User: The target is a thioredoxin family protein from Priestia megaterium.

Target sequence: MINITVFTQNNCRNCAPVKLYLNDITPTLENVEFKYVNLDEVLPEVKESYKAKHRLMAAPTILFFRNEHEMARTSGITAIDDFLDCLEYARNAK

Starting antibody Fv, numbered sequentially along each chain: VH: EVQLVESGGGLVKPGGSLKLSCAASGFDVEDHDMSWVRQTPEKRLEWVAMIKVIAGKIYYPDSVKGRFTISRDNAKNTLYLQMSSLRSEDTAMYYCARESDGTGFDYWGQGTLVTVSA VL: DIQMTQSPASQSASLGESVTITCLASQTIEEAFAWYQQKPGKSPQLLIYAADFLEDGVPSRFSGSGSGTKFSFKISSLQAEDFVSYYCQQSYDYPYTFGGGTKLEIK

Here is the predicted structure of the unmutated complex.
């Protein structure tokens, strides 16, 4: 099981294309679970906590977890291009 | 203790070739994005190559693309930079650097000097 | 390519004073931005990542701020060892690029 957290924000030019891509491919993916977090829809202290904990520097940021451990990430304009490679790495890395 | 040790620098004529090595200890090079960064005599820093963990993707700036090749040997825990068609503007101190989760270069070697002169 | 314009190139100050160094990006880089210190004869050392997070072991007199295109780096209560060179760097898009550097000199 790979848990995928997608961080977005308002006025984010790359967020909508990434969401559309992920919605298109999600039905074909096995053993994944998605969580979407819009950083502008949480309390300011929660947003700062996420940014500090996960070192978020750009939007969108996609984190790939296996057993609560971050295995891979991709962000920004390359998020679509790197998504499947990150997922494969997260499934197979020791 | 994380350490990076560069070697292979020296004096070379324009059009020549050199291969730099970066021996790593305290971590496995296959588990981190690894880069070469150079510092010119004018003290300008220039990123010149990266090899990523994910899919082994490789990136170069246009200034060295087609002339430099980054690679690694995971069994020897060593990063390489093969340089060819060297120019005088390639004269610099060459550093091996490790990136941690996109946060910038958290460990650097001490560098190896490359001088390209007739 | 994203150009990083760092200013000033050189700054004089006295012990115990504070200084601020600025980097401007030619386009938005959000917070994909770092500051490095370089002592003479040594390689660069990461001080601040993600615009405003201190790397482990870095004294609290160092701080960073900014987002988008304008970033600031501040040293409060200058110590003798702080009179060295500083560089900014963006990691938003390839190629990664550095500012031109700032040499801090004791007055």
């Amino acid at each position: 099981m790979i848990n995928i957290t997608v961080f977005t924000q308002n006025n984010c030019r790359n967020c909508a294309p990434v969401k559309l891509y992920l919605n298109d491919i999600t039905p074909t993916l096995e053993n994944v679970e998605f969580k979407y977090v819009n950083l502008d829809e949480v309390l300011p202290e929660v947003k700062e906590s996420y940014k500090a904990k996960h070192r978020l520097m750009a939007a969108p940021t996609i984190l790939f977890f296996r057993n609560e451990h971050e295995m891979a990430r991709t962000s920004g304009i390359t998020a679509i291009d790197d998504f499947l490679d990150c997922l494969e790495y997260a499934r197979n890395a020791k | 203790e994380v350490q990076l040790v560069e070697s292979g620098g020296g004096l070379v004529k324009p059009g020549g070739s050199l291969k730099l090595s970066c021996a790593a200890s305290g971590f496995d090079v296959e588990d981190h994005d690894m880069s070469w960064v150079r510092q010119t005599p004018e003290k300008r820093l220039e990123w010149v190559a990266m090899i990523k963990v994910i899919a082994g993707k490789i990136y170069y700036p246009d200034s060295v693309k087609g002339r430099f090749t980054i690679s690694r040997d995971n069994a020897k825990n060593t990063l390489y930079l093969q340089m060819s068609s060297l120019r005088s503007e390639d004269t610099a101190m060459y550093y091996c650097a490790r990136e941690s989760d996109g946060t910038g270069f958290d460990y650097w070697g001490q560098g190896t000097l490359v001088t390209v002169s007739a | 390519d994203i150009q990083m314009t760092q200013s000033p190139a050189s700054q004089s100050a006295s012990l115990g004073e504070s200084v601020t160094i600025t980097c401007l990006a030619s386009q938005t880089i959000e917070e994909a931005f770092a500051w490095y210190q370089q002592k003479p004869g040594k390689s660069p050392q990461l001080l601040i990542y993600a615009a405003d997070f201190l790397e482990d072991g870095v004294p609290s007199r160092f701080s960073g701020s900014g987002s988008g295109t304008k970033f600031s780096f501040k040293i409060s209560s200058l110590q003798a060892e702080d009179f060295v060179s500083y560089y900014c760097q963006q990691s938003y898009d390839y190629p990664y690029t550095f500012g031109g550097g700032t040499k801090l000199e004791i007055k």

Reply: All structures and outcomes here are computed predictions, not measurements.

User: Is VL E30→L + VL A32→S predicted to bind more tightly or loosely than the starting sequence?

Reply: Far more loosely. VL E30 originally rests against target A58 and hydrogen-bonds to the A59 backbone, while VL A32 grazes target M57. The mutant cannot be placed reliably; leucine's inability to make that side-chain bond may contribute.

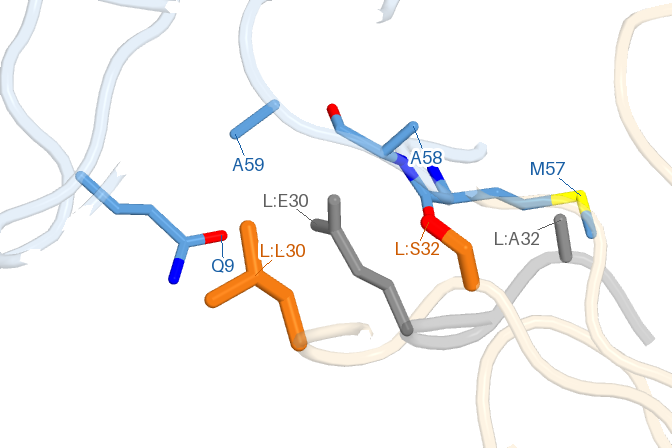
VL E30→L + VL A32→S (old side chains gray, new orange) beside target Q9, M57, A58 and A59 (blue). Only one of the repeated predictions is pictured each time, with dashes for its possible hydrogen bonds; only those that persist from model to model count as bonds in the text.

User: Would VL E30→D + VL Y49→D help or hurt the predicted interaction?

Reply: Hurt, badly, leaving no dependable pose. Aspartate keeps VL E30's charge but may fall short of target A59, and framework residue VL Y49 loses the ring that lies against target R55.

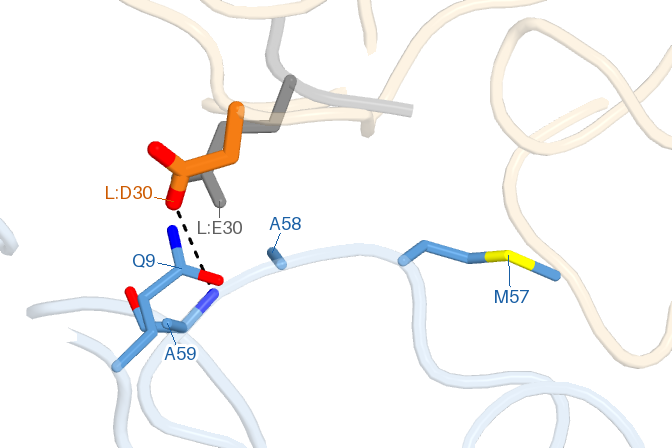
VL E30→D beside target Q9, M57, A58 and A59.

User: Is VH G102→L + VH T103→L expected to hold on as well as before?

Reply: No, far less well. VH G102 originally brushes target M57, and VH T103 contacts target R55. Two leucines might crowd this loop, but the mutant's placement is too uncertain to tell.

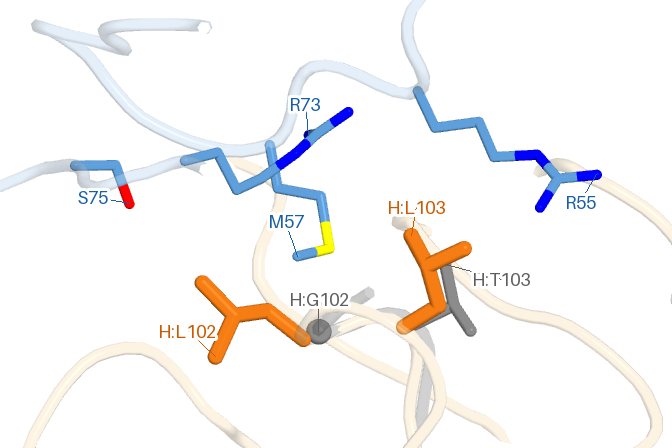
VH G102→L + VH T103→L near target R55, M57, R73 and S75.

User: Is VL A32→V + VL F53→K a predicted improvement?

Reply: Yes, and it becomes the parent sequence. VL V32 packs against target M57, which alanine only skims, plausibly burying more of that greasy side chain. VL K53 gives up phenylalanine's contact with target A52. Elsewhere, VL Y92 gains target I77, VH T103 leaves target R55, and VH D101 escapes the like-charged target E70. Neither mutation can be credited alone.

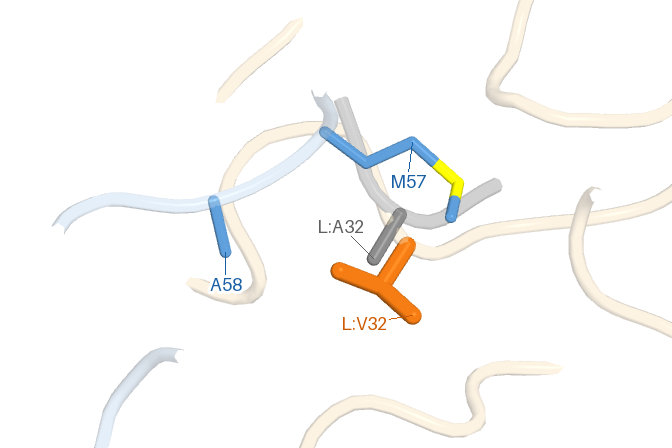
VL A32→V beside target M57 and A58.

User: Classify VH G102→I + VH T103→N + VL E55→A: predicted to be affinity-enhancing, affinity-reducing or neutral?

Reply: Affinity-enhancing in the model, so all three carry forward. VH I102 lies against target R55 and M57, probably filling space that glycine leaves empty. VH N103 keeps threonine's current contact with target M57, and VL 55 has no steady contact before or after.

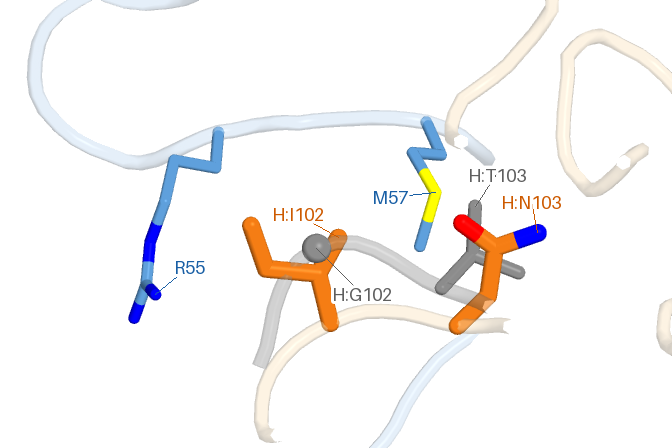
VH G102→I + VH T103→N beside target R55 and M57.

User: Is VH I102→P + VH N103→T + VL E30→M + VL S91→G predicted to bind less or more avidly than the parent sequence?

Reply: Much less avidly, with no clear pose. Proline may distort the loop covering target R55 and M57, and methionine is unlikely to replace VL E30's hydrogen bond. VL S91 has no steady contact to lose.

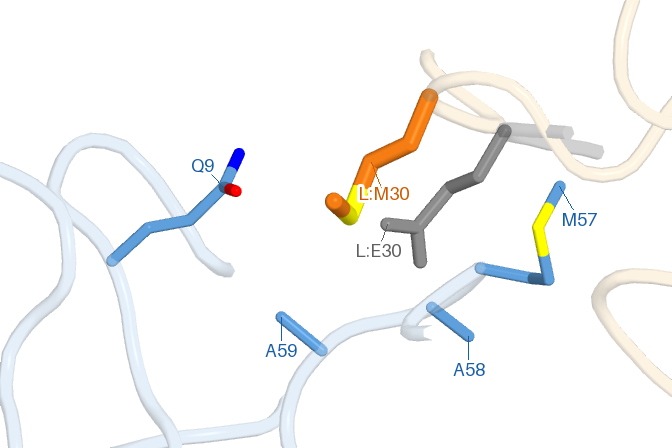
VL E30→M near target Q9, M57, A58 and A59.

User: Is VH I54→R + VL V32→T modelled as a tighter or looser binder?

Reply: Far looser, and its position is unresolved. VH I54 nestles against target D85, C86 and Y89, and VL V32 against target M57. Both mutations put polar groups into nonpolar packing, a plausible cost.

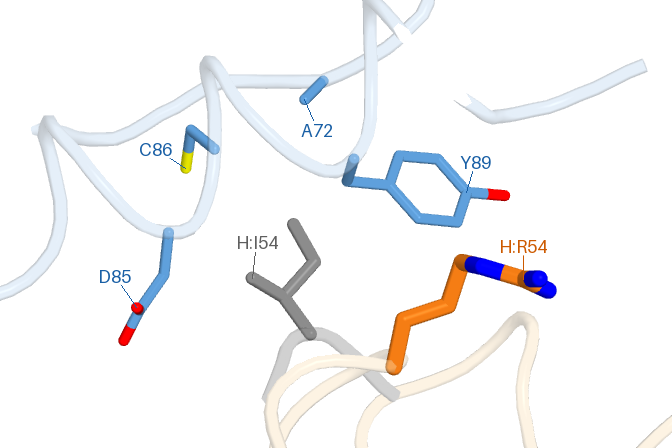
VH I54→R near target A72, D85, C86 and Y89.

User: Would VH V53→E + VH Y59→H + VL V32→R + VL Y94→R help or hurt?

Reply: Hurt predicted binding, greatly. VH E53 trades packing for a hydrogen bond with target Y89, VH H59 loses a faint contact with target D82, and VL R94 grazes target T78. VL R32 reaches target A58 as well as M57, while VL Y92 and D93 lose target I77. Burying charges may outweigh the gains, though the contacts don't settle it.

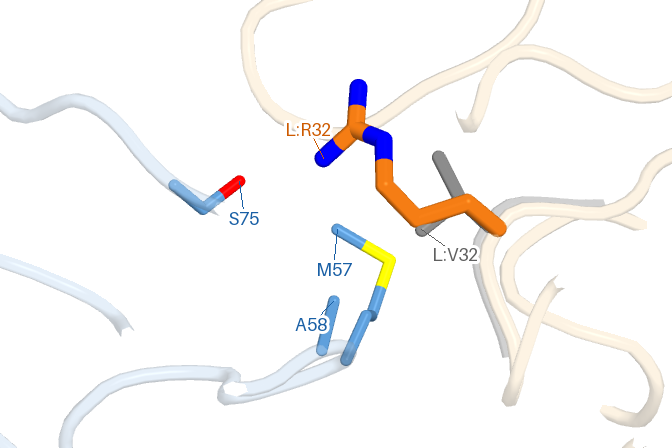
VL V32→R beside target M57, A58 and S75.

User: Does VH V53→P + VH I54→V + VL V32→L hold on as well in the prediction?

Reply: No, much less well, and no reliable pose emerges. The parent residues meet target Y89, the D85/C86/Y89 patch and M57, respectively. All three replacements are nonpolar, suggesting that shape or backbone geometry matters too.

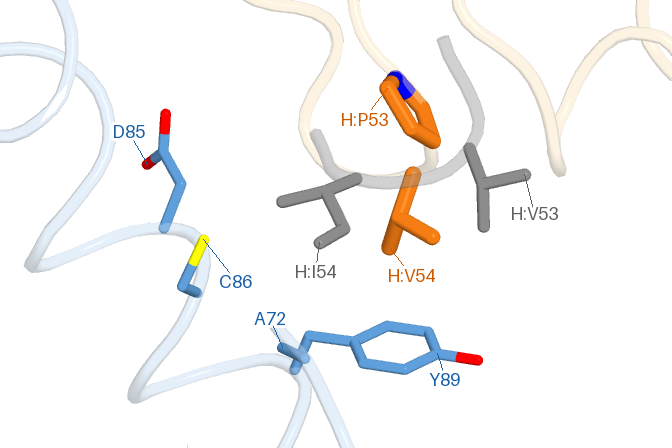
VH V53→P + VH I54→V near target A72, D85, C86 and Y89.

User: Does VH I54→L + VL E30→R + VL A50→I + VL D93→N improve predicted binding?

Reply: No, it's a large step backward, with uncertain placement. It reshapes VH I54, reverses VL E30's charge, enlarges VL A50 against target M57 and neutralizes VL D93 beside target I77. Any could be responsible.

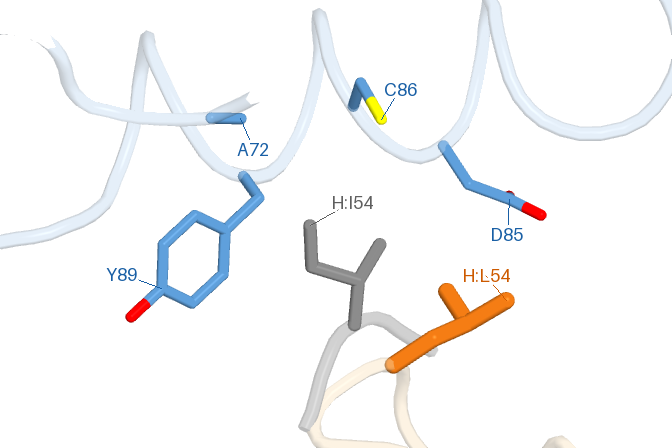
VH I54→L, overlaid on the parent's pose, with target A72, D85, C86 and Y89.

User: How would you classify VH I102→K + VH N103→G + VL E31→A + VL D93→E?

Reply: Strongly affinity-reducing, by prediction. The first three positions all lose their packing against target M57, and VL 31 also loses its backbone hydrogen bond there. New contacts, including a salt bridge from VL E93 to target R13, apparently cannot compensate.

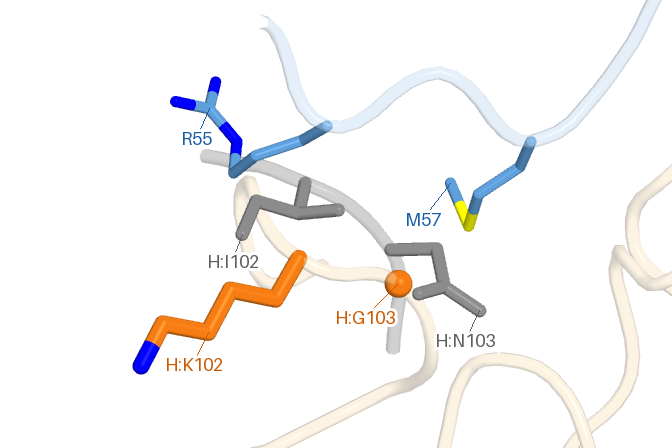
VH I102→K + VH N103→G beside target R55 and M57.

User: Is VH A55→N + VH K57→T + VH N103→I + VL E31→M expected to bind less or more avidly?

Reply: Far less avidly, without a trustworthy pose. VH K57 forms salt bridges with target D82 and D85, which threonine cannot, a likely cost. VH A55 also touches target D85, and the other two positions contact target M57.

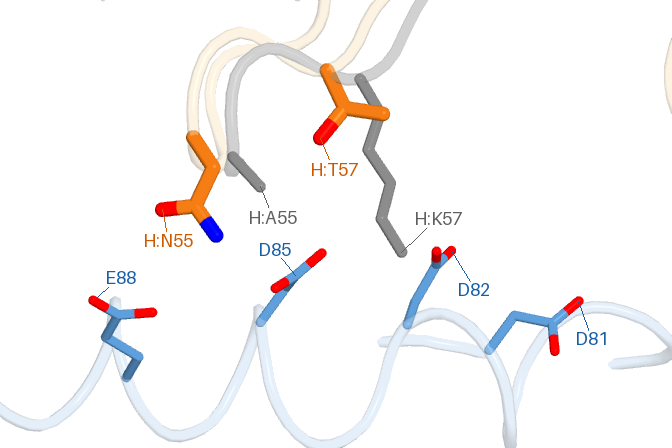
VH A55→N + VH K57→T near target D81, D82, D85 and E88.

User: Is predicted binding tighter or looser with VH N103→Y + VL E30→D + VL A50→R + VL Y92→F?

Reply: Much looser, and the arrangement is uncertain. Phenylalanine lacks the hydroxyl that probably links VL Y92 to target N14, VL E30 is shortened again, and two bulky side chains may crowd target M57.

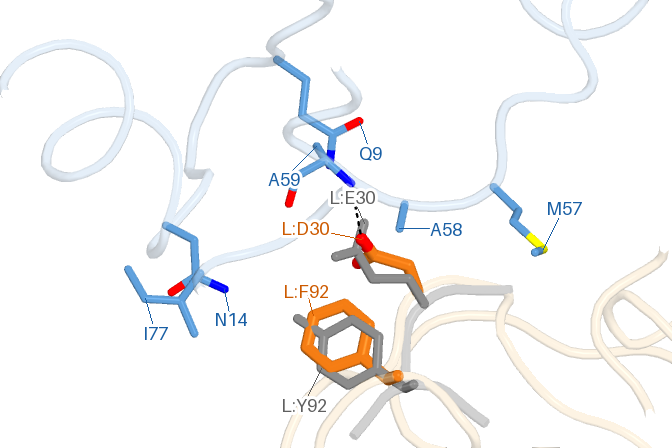
VL E30→D + VL Y92→F near target Q9, N14, M57, A58, A59 and I77.

User: Is VH Y59→R + VH E99→Q + VH G104→Y + VL F33→L an improvement?

Reply: Yes, a predicted improvement, and the new parent sequence. VH 59 only brushes target D82 before and after, and the others make no steady contact, so the effect may be indirect. VH D101 gains a salt bridge with target R55, though it nears target E70 again, and VH I102 adds target R73. VH N103 releases target M57, and VL Y92 and D93 release target I77.

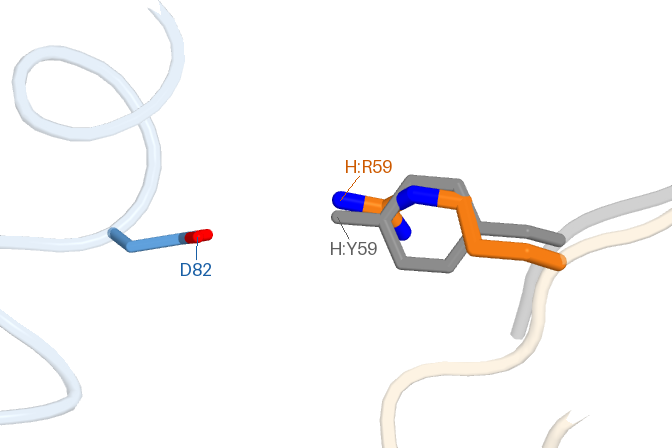
VH Y59→R beside target D82.

User: How does VH A55→G + VH I102→P + VL V32→E classify?

Reply: As sharply reducing computed affinity, with no settled pose. Glycine removes the methyl against target D85, proline replaces the isoleucine spanning target R55, M57 and R73, and glutamate brings charge beside target M57. Each plausibly weakens packing.

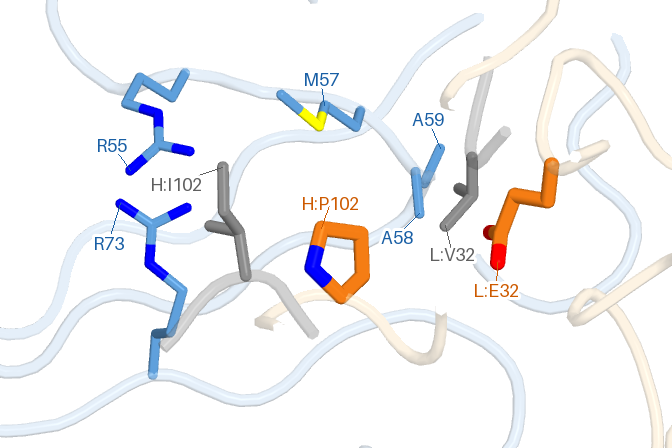
VH I102→P + VL V32→E near target R55, M57, A58, A59 and R73.

User: Which design comes out best?

Reply: The one combining VH Y59→R + E99→Q + G102→I + T103→N + G104→Y with VL A32→V + F33→L + F53→K + E55→A. It is predicted to bind far better than the start, with a confidently modelled interface.

Final sequence: VH: EVQLVESGGGLVKPGGSLKLSCAASGFDVEDHDMSWVRQTPEKRLEWVAMIKVIAGKIRYPDSVKGRFTISRDNAKNTLYLQMSSLRSEDTAMYYCARQSDINYFDYWGQGTLVTVSA VL: DIQMTQSPASQSASLGESVTITCLASQTIEEVLAWYQQKPGKSPQLLIYAADKLADGVPSRFSGSGSGTKFSFKISSLQAEDFVSYYCQQSYDYPYTFGGGTKLEIK

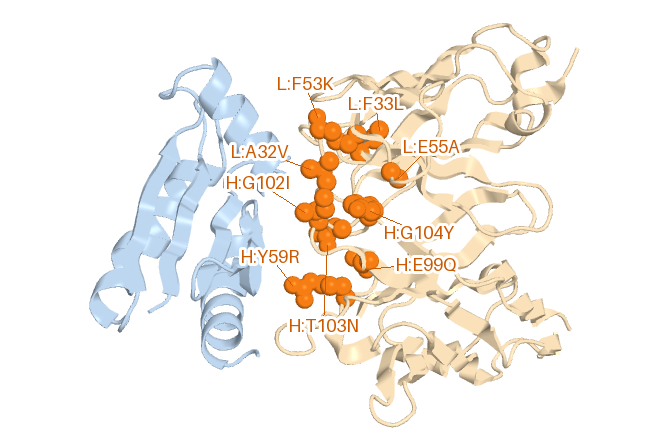
The final complex, target pale blue and binder pale orange, with side chains changed from the start as orange spheres.

User: What does this target want from a binder?

Reply: The predictions favor snug nonpolar packing around target M57, from VH I102, VL V32 and VL A50. Alongside, they favor two glutamates: VL E30 hydrogen-bonds to target Q9 and the A59 backbone, while VL E31 pairs with target K51 and bonds backbone to backbone with target M57. On the target helix spanning D81 to Y89, they favor branched hydrophobic VH V53 and I54, small VH A55, and positive VH K57 facing target D82 and D85.

They disfavor mutants that replace VL E30, VL E31, VH I54 or VH K57, put polar or larger residues at VL 32, or put proline or lysine at VH 102. Hydrophobicity alone seems insufficient, since mutants with leucine at VH 102 or VL 32 also fare poorly. Every mutant combines several mutations, so these preferences remain inferences.